The target is a bacterial uracil-DNA glycosylase-like domain-containing protein.

Target sequence: MTYSVGFPPSATSDAKLLILGSLPGQRSLERQQYYAQPRNAFWTLMGSLFGFDAGACYVDRLRSLNARGVALWDVCASAHRPGSLDQRIELSTVRANDFERFFEMHPEIALIGFNGATAASLYQRLVLPRLSVRAAAIASRRLPSTSPAHASMTFAEKREKWRSALAPFLE

Starting sequence of the 75-residue minibinder: MRIIDIEIVVRYWDGKVKFHDLFVDADELDAAVAAIQDAARSSNRIEIANIFGYDDDTGDEEANKVVVGDPENAR

Folding the sequences together gives this model.
Amino acid sequence: MTYSVGFPPSATSDAKLLILGSLPGQRSLERQQYYAQPRNAFWTLMGSLFGFDAGACYVDRLRSLNARGVALWDVCASAHRPGSLDQRIELSTVRANDFERFFEMHPEIALIGFNGATAASLYQRLVLPRLSVRAAAIASRRLPSTSPAHASMTFAEKREKWRSALAPFLE
Amino acid sequence: MRIIDIEIVVRYWDGKVKFHDLFVDADELDAAVAAIQDAARSSNRIEIANIFGYDDDTGDEEANKVVVGDPENAR
């Protein structure tokens, strides 16, 4: 039995960019940390783009990211997922997070970056149709997954796609 | 020839939601998206339409547009 419950969002009140995954992976759930799988490129990528030490402890990495106006969350509040892979998420069991309230509390969010196709698809199917017009019109971009399962693209190629999409938020 | 999967999420003023997919050649993408935008803008019934385009092979996002309906049409 592999019912999973996602994390609360990590955001400052003045966050400008929201990065969304689908549902935390097994290692992240075990550690209670975003993107805790050692082979996930997320933290190396964020450190490279935003200019902080990706080797720092989790609390400091998260603070560095939040201080730059970046919020983290996932689409799923909970879901059944036998195994660890996003394609194993049982769609009929997904309960999405309350994004309307989140956007009300973080009115400066100007872009949503989807970390991978599953996050984008779940949001578009389960969240987007129920949002207010203002929230549904928030700009978004689907980005190549930082998961080690996404091996067809090199780190440099992923970095360039993320850099290009997030350019307005990079210093 | 690269193929783009266009995915459209439409909400109408009456609360109905429709999902549409279609496939186009990549060199026709801009024209197809423009036609969808024009149709959505001309509709009295659409509250909001989100239009996404993804390369069918790589998954790369090739289009991302939104059309917001005129609130006067809600009557």

All structures and binding outcomes here are computed predictions, with no experiment behind them.

The first candidate makes two changes to the binder, Asp60Glu and Asn64Ala. In the starting design, our initial template, loop residue Asp60 forms a salt bridge with target Lys161, while Asn64 on strand 4 hydrogen-bonds to target Ser140, including its backbone. The predicted outcome is a loss of affinity, so the template stays. Glu60 keeps the salt bridge, but Ala64 only grazes Ser140, and binder Asn50 loses its bond to the backbone of target Ala136. The likelier cost is removing the amide at 64, since a methyl group cannot hydrogen-bond.

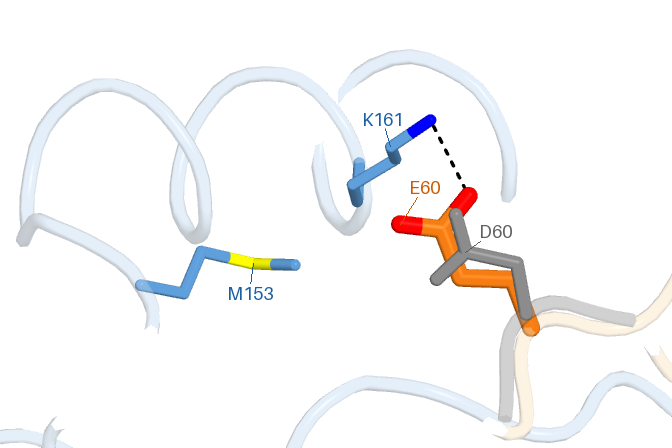
Asp60Glu near target Met153 and Lys161, with the old side chain gray, the new one orange and target residues blue. In every panel, a dashed line is a polar contact in that particular model; a bond that most other predictions lack is treated as absent in the text.

Next come Glu7Ile and Phe19Met. Glu7, on strand 1, just brushes target Gln124, and Phe19, on strand 2, rests against target Arg125 and Pro129. Predicted affinity after these changes is greatly reduced, and both are dropped. No reliable bound arrangement emerges. A flexible methionine may be a poor substitute for the flat ring, though Ile7 could also be responsible.

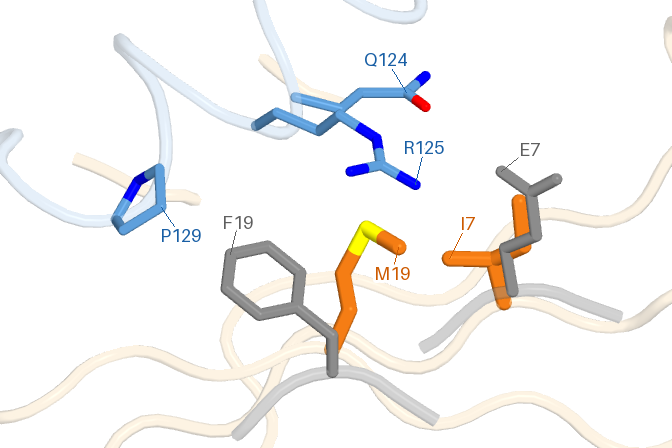
Phe19Met and Glu7Ile, laid onto the template's pose, with target Gln124, Arg125 and Pro129.

Gly59Asp and Glu61Arg both alter one binder loop. The backbone of Gly59 hydrogen-bonds to target Arg142, while Glu61 lies against target Arg141 and Arg142 and bonds to the latter's backbone. This variant's modelled binding is far weaker than the template's, and it is set aside. Its placement on the target is uncertain. Arg61 would bring positive charge to two arginines, and Asp59 might strain a loop that relies on glycine's flexibility.

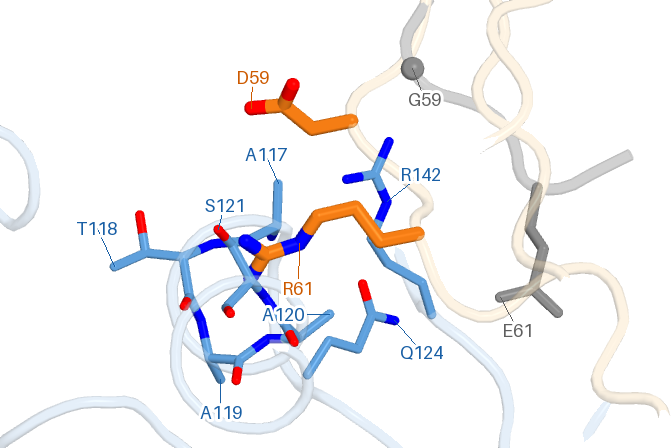
Glu61Arg and Gly59Asp, laid onto the template's pose, with target residues including Ser121, Gln124 and Arg142.

The following candidate pairs Glu7Gln with Asn50His. Glu7 has only its faint contact with target Gln124, whereas Asn50, on strand 3, meets target Leu128 and hydrogen-bonds to the backbone of Ala136. On this prediction, the pair would make binding stronger, and it becomes the template. Gln7 remains marginal, and His50 trades the hydrogen bond for packing against both Leu128 and Ala136. Its ring may suit that nonpolar patch. However, binder Val9, Ile48 and Val66 lose their respective contacts with target Leu128, Val133 and Ala137, so contacts alone do not explain the gain.

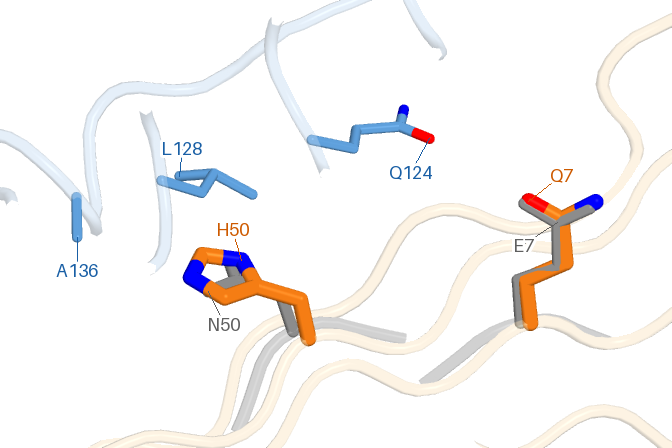
Asn50His and Glu7Gln with target Gln124, Leu128 and Ala136.

Asp60Glu now returns alongside Val66Thr. Asp60 pairs with target Lys161, and Val66, on strand 4, has no consistent target contact in this template. From what the model says, these changes likely enhance binding, and both are carried forward. Glu60 preserves the salt bridge and Thr66 stays clear of the target, leaving no obvious explanation. The result does strengthen the suspicion that Asn64Ala caused the first candidate's loss.

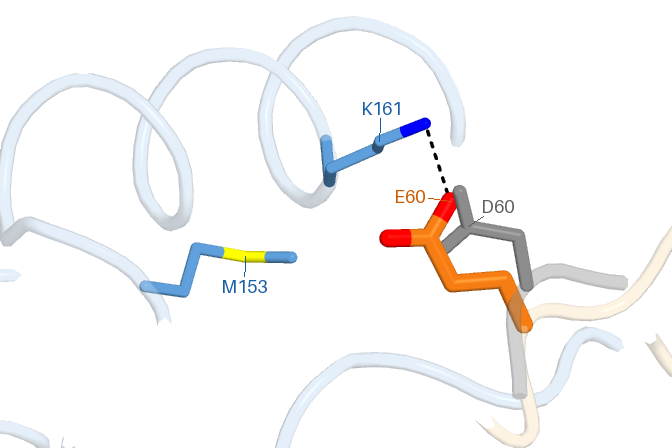
Asp60Glu with target Met153 and Lys161.

Another candidate combines Gln7Asn and Glu61Arg. Gln7 skims target Gln124, while Glu61 holds its contacts with target Arg141 and Arg142, which now include a salt bridge to Arg141. The predicted outcome is a large loss of affinity, and the template stands. The binder finds no dependable pose. Both candidates carrying Arg61 have behaved this way, which points to charge repulsion, although neither tests it alone.

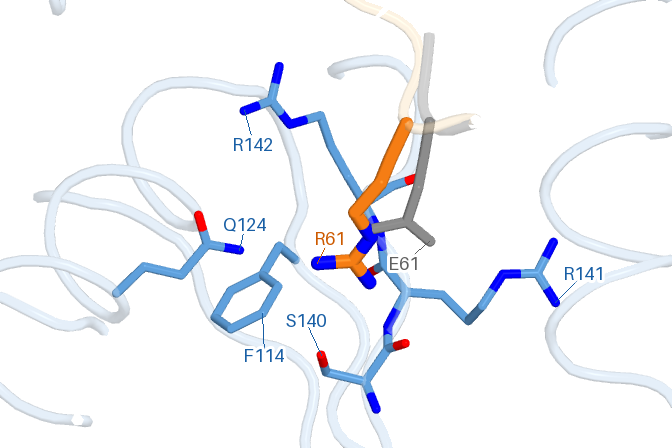
Glu61Arg, laid onto the template's pose, with target residues including Ser140, Arg141 and Arg142.

Ile48Lys and Tyr54Gln both fall on strand 3. Ile48 sits against target Ala136, and Tyr54 hydrogen-bonds to target Gln124 while leaning on Arg142. Computed affinity after these changes is sharply reduced, so neither is kept. There is no trustworthy complex to inspect. Plausibly, lysine's charge is unwelcome on a nonpolar patch, and glutamine cannot reproduce tyrosine's broad ring and reach.

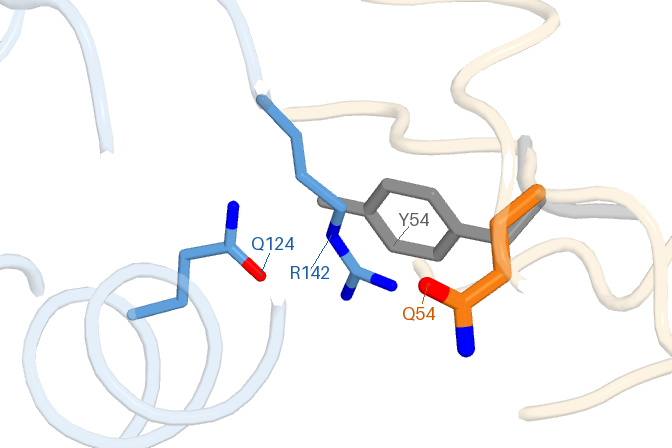
Tyr54Gln, laid onto the template's pose, with target Gln124 and Arg142.

Tyr54Phe and Glu60Ala remove, respectively, the hydroxyl that bonds to target Gln124 and the carboxylate that pairs with target Lys161. This variant's predicted binding is weaker than the template's, and it is discarded. Phe54 still lies against target Arg142, but the hydrogen bond is gone, and Ala60 makes no lasting contact. Either missing polar interaction could account for the decline.

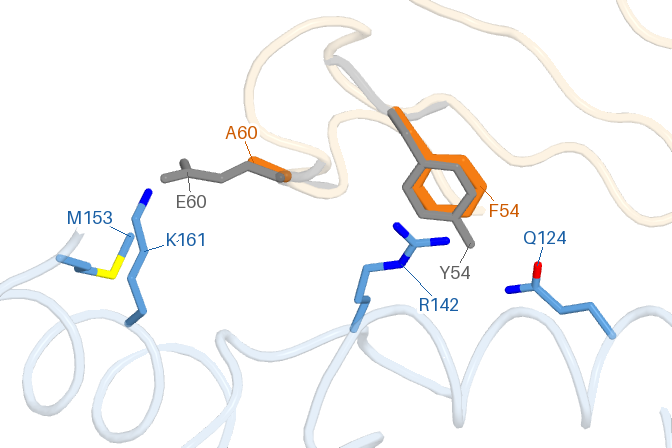
Tyr54Phe and Glu60Ala with target Gln124, Arg142, Met153 and Lys161.

The next pair is Val9Ile and Glu62Tyr. Val9, on strand 1, lightly touches target Gln124 and Pro129, while Glu62, on strand 4, has no regular partner on the target. On this prediction, the changes would make binding stronger, and the template takes up both. Ile9 now packs against Gln124, suggesting that its extra carbon fills a small gap. Tyr62 makes no persistent contact, but an indirect contribution remains possible.

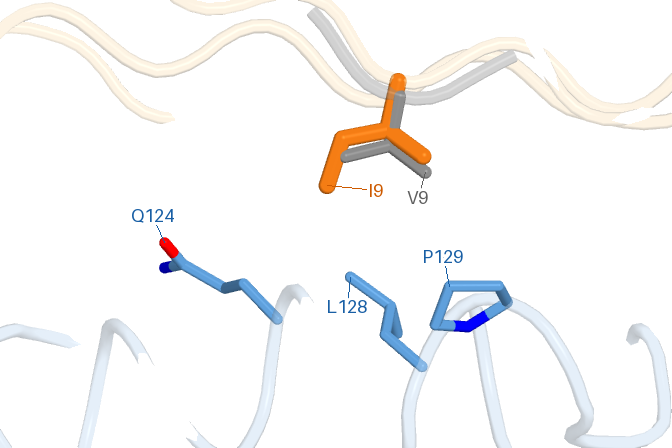
Val9Ile with target Gln124, Leu128 and Pro129.

Ile9Lys and Asn64Glu put charges where Ile9 meets target Gln124 and Asn64 hydrogen-bonds to target Ser140. According to the model, they likely diminish binding a great deal, and both are left behind. Lys9 hardly reaches Gln124, and Glu64 rests on Ser140 without hydrogen-bonding. Binder Glu60 gains packing against target Lys161, but binder Phe52 loses target Leu128. Glutamate is longer than asparagine and cannot donate a hydrogen bond, which may spoil the fit at Ser140.

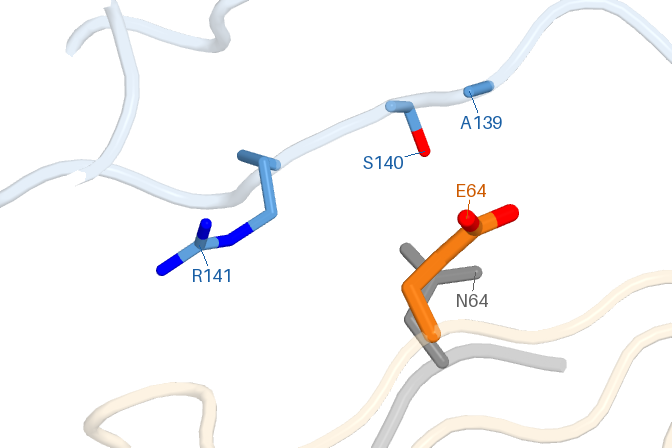
Asn64Glu with target Ala139, Ser140 and Arg141.

His50Asn and Thr66Val restore two starting residues. His50 covers target Leu128 and Ala136, and Thr66 sits at the edge of contact with target Ala137. The predicted outcome is a loss of affinity, so the template is retained. Asn50 keeps Leu128 and regains its bond to the Ala136 backbone, Val66 meets Ala137, and binder Ile48 recovers target Val133. Yet binder Glu61 loses its salt bridge with target Arg141. That bridge may be worth more than the restored contacts.

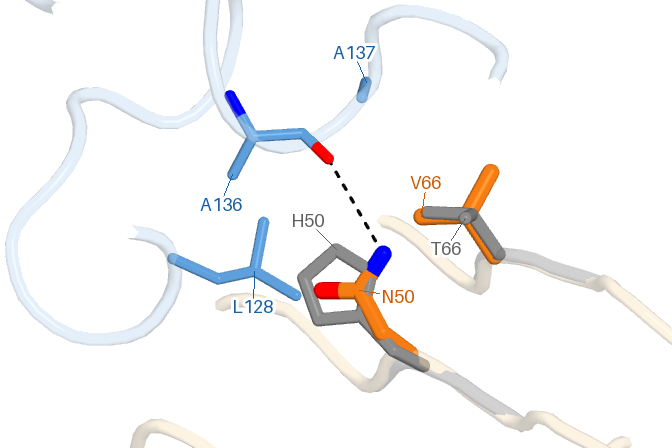
His50Asn and Thr66Val with target Leu128, Ala136 and Ala137.

Phe19Val and Tyr54Gln replace two aromatic residues: Phe19 lies on target Arg125, and Tyr54 spans target Gln124 and Arg142. Modelled affinity after these changes is much reduced, and neither is adopted. Val19 loses touch with the target, while Gln54 keeps Arg142 but not the bond to Gln124. Binder Glu61 also loses its bridge to target Arg141. The smaller side chains seem unable to cover the distances the rings did.

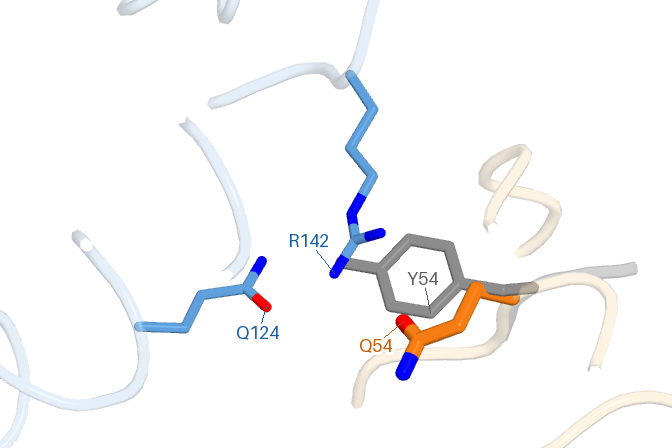
Tyr54Gln with target Gln124 and Arg142.

Glu60Lys and Glu61Gln change the loop acids that pair with target Lys161 and Arg141, respectively. This variant's computed binding is far weaker than that of the template, which remains in place. Lys60 puts a positive charge beside Lys161, and Gln61 only skims target Ser140, Arg141 and Arg142. With both salt bridges gone and a repulsion added, the loop probably no longer complements this basic surface.

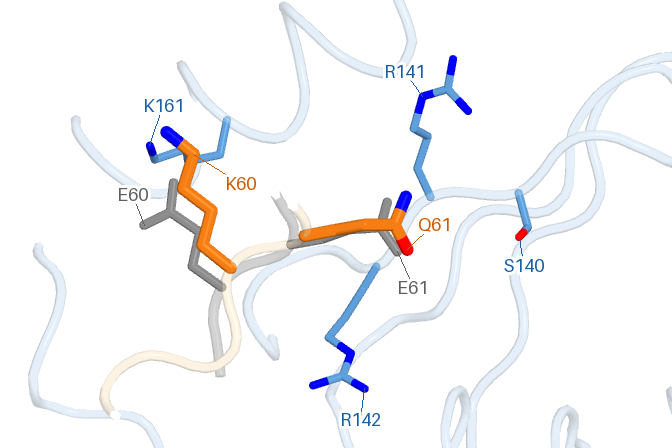
Glu61Gln and Glu60Lys with target Ser140, Arg141, Arg142 and Lys161.

Ile9Asn and Tyr54Leu alter two neighbours of target Gln124, one packing against it and the other hydrogen-bonding to it. On this prediction, they would make binding much weaker, and they are not kept. Asn9 bonds to the Gln124 backbone, and binder His50 to the backbone of target Ala136. However, Leu54 retains only its contact with target Arg142, and binder Glu61 loses both its packing and its salt bridge with target Arg141. The new hydrogen bonds apparently do not compensate.

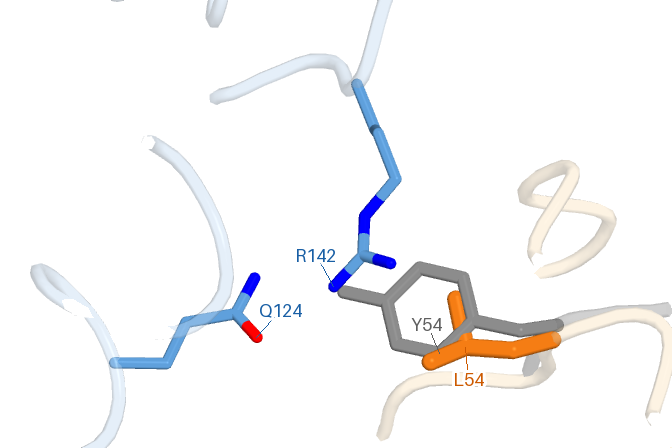
Tyr54Leu with target Gln124 and Arg142.

Lys16Glu comes with Glu60Asp. Lys16, on strand 2, has no stable target contact, while Glu60 pairs with target Lys161. From what the model says, the changes likely have little or no effect on binding, and the template is unchanged. Glu16 stays out of the interface and Asp60 keeps the salt bridge. Charge therefore seems more important than length at position 60.

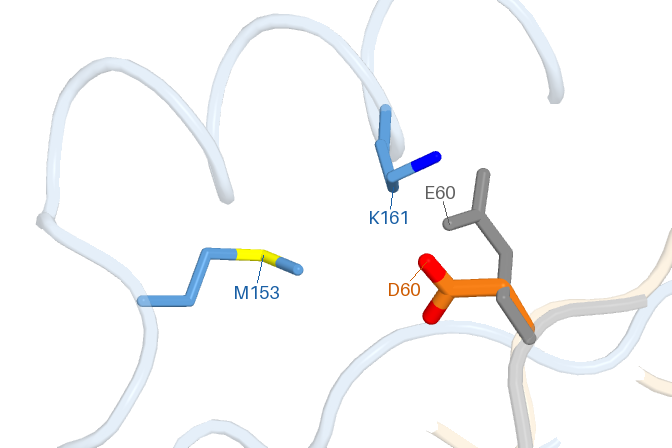
Glu60Asp with target Met153 and Lys161.

Phe52Thr and Gly59Glu follow. Phe52, on strand 3, lies across target Gln124 and Leu128, and Gly59 bonds through its backbone to target Arg142. The predicted outcome is a large loss of affinity, and the pair is dropped. Thr52 has no sustained contact, while Glu59 packs against and hydrogen-bonds to target His150 instead of Arg142. Binder Tyr54 loses its bond to Gln124, and binder Glu61 lets go of target Arg141. Removing the ring, giving the glycine a side chain, or both may have shifted the binder.

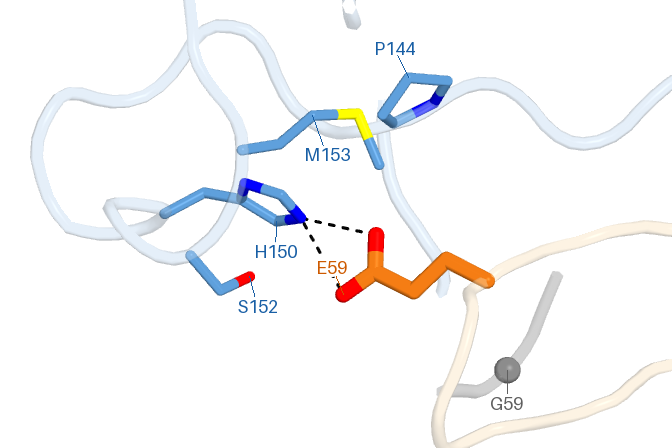
Gly59Glu, with the old binder laid onto the new pose, near target Pro144, His150, Ser152 and Met153.

Asn64Asp is combined with Glu72Lys. Asn64 makes its hydrogen bonds to target Ser140, and loop residue Glu72 has no consistent target contact. Predicted affinity after these changes is greatly reduced, so the template stays. Asp64 keeps a bond to Ser140 and gains a salt bridge with target Arg141, but loses the bond to the Ser140 backbone. Lys72 remains out of contact. As with alanine and glutamate at 64, the missing amide donor is a plausible cause, though Lys72 could act indirectly.

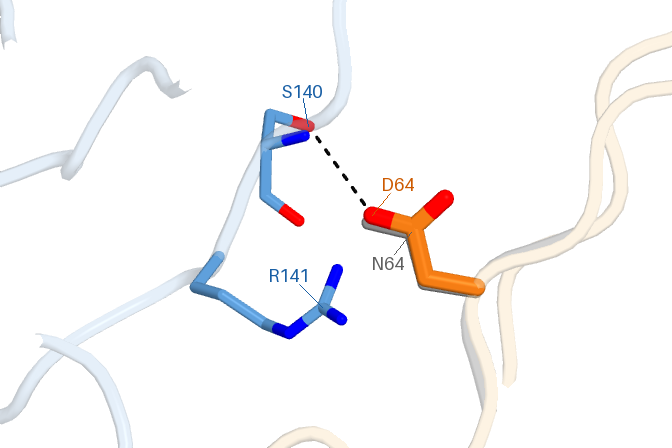
Asn64Asp with target Ser140 and Arg141.

The best design overall carries Glu7Gln, Val9Ile, Asn50His, Asp60Glu, Glu62Tyr and Val66Thr. It is predicted to bind far better than the starting design, with a confidently modelled interface.

Final sequence: MRIIDIQIIVRYWDGKVKFHDLFVDADELDAAVAAIQDAARSSNRIEIAHIFGYDDDTGEEYANKTVVGDPENAR

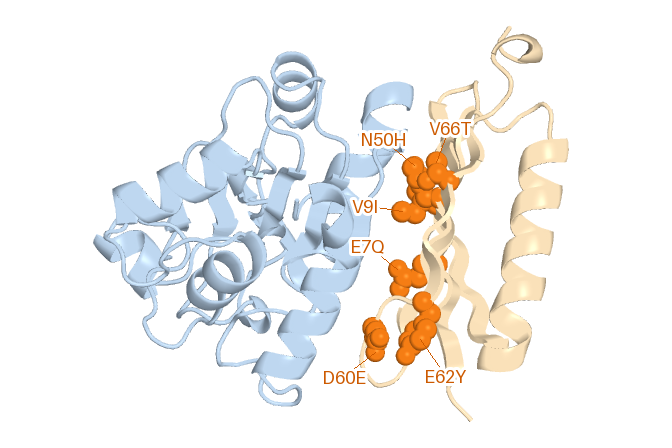
The final complex, with the target pale blue, the binder pale orange and side chains that differ from the start as orange spheres.

The predictions favor a binder that packs against the target's helical surface and supplies acids to the basic region beside it, though every change was paired, so individual preferences are inferences. On the helical side, they favor aromatic rings at binder positions 19 and 52, against target Arg125 and Gln124/Leu128, respectively. Binder Ile9 suits target Gln124, and binder Ile48 and His50 suit the target's Leu128, Ala136 and Ala137 patch. Binder Arg11, Val17, Glu47 and Val68 add contacts around target Pro129, Leu131 and Val133, but were never varied.

Around the target's strand, the predictions favor tyrosine at binder position 54 to link Gln124 and Arg142, glycine at 59, glutamate at 61 for Arg141 and Arg142, and asparagine at 64 for Ser140. Either acid at 60 can serve target Lys161. They argue against positive charge at 60 or 61, lysine at 9 or 48, shrinking the aromatic residues, and replacing the amide at 64, even in exchange for a new salt bridge.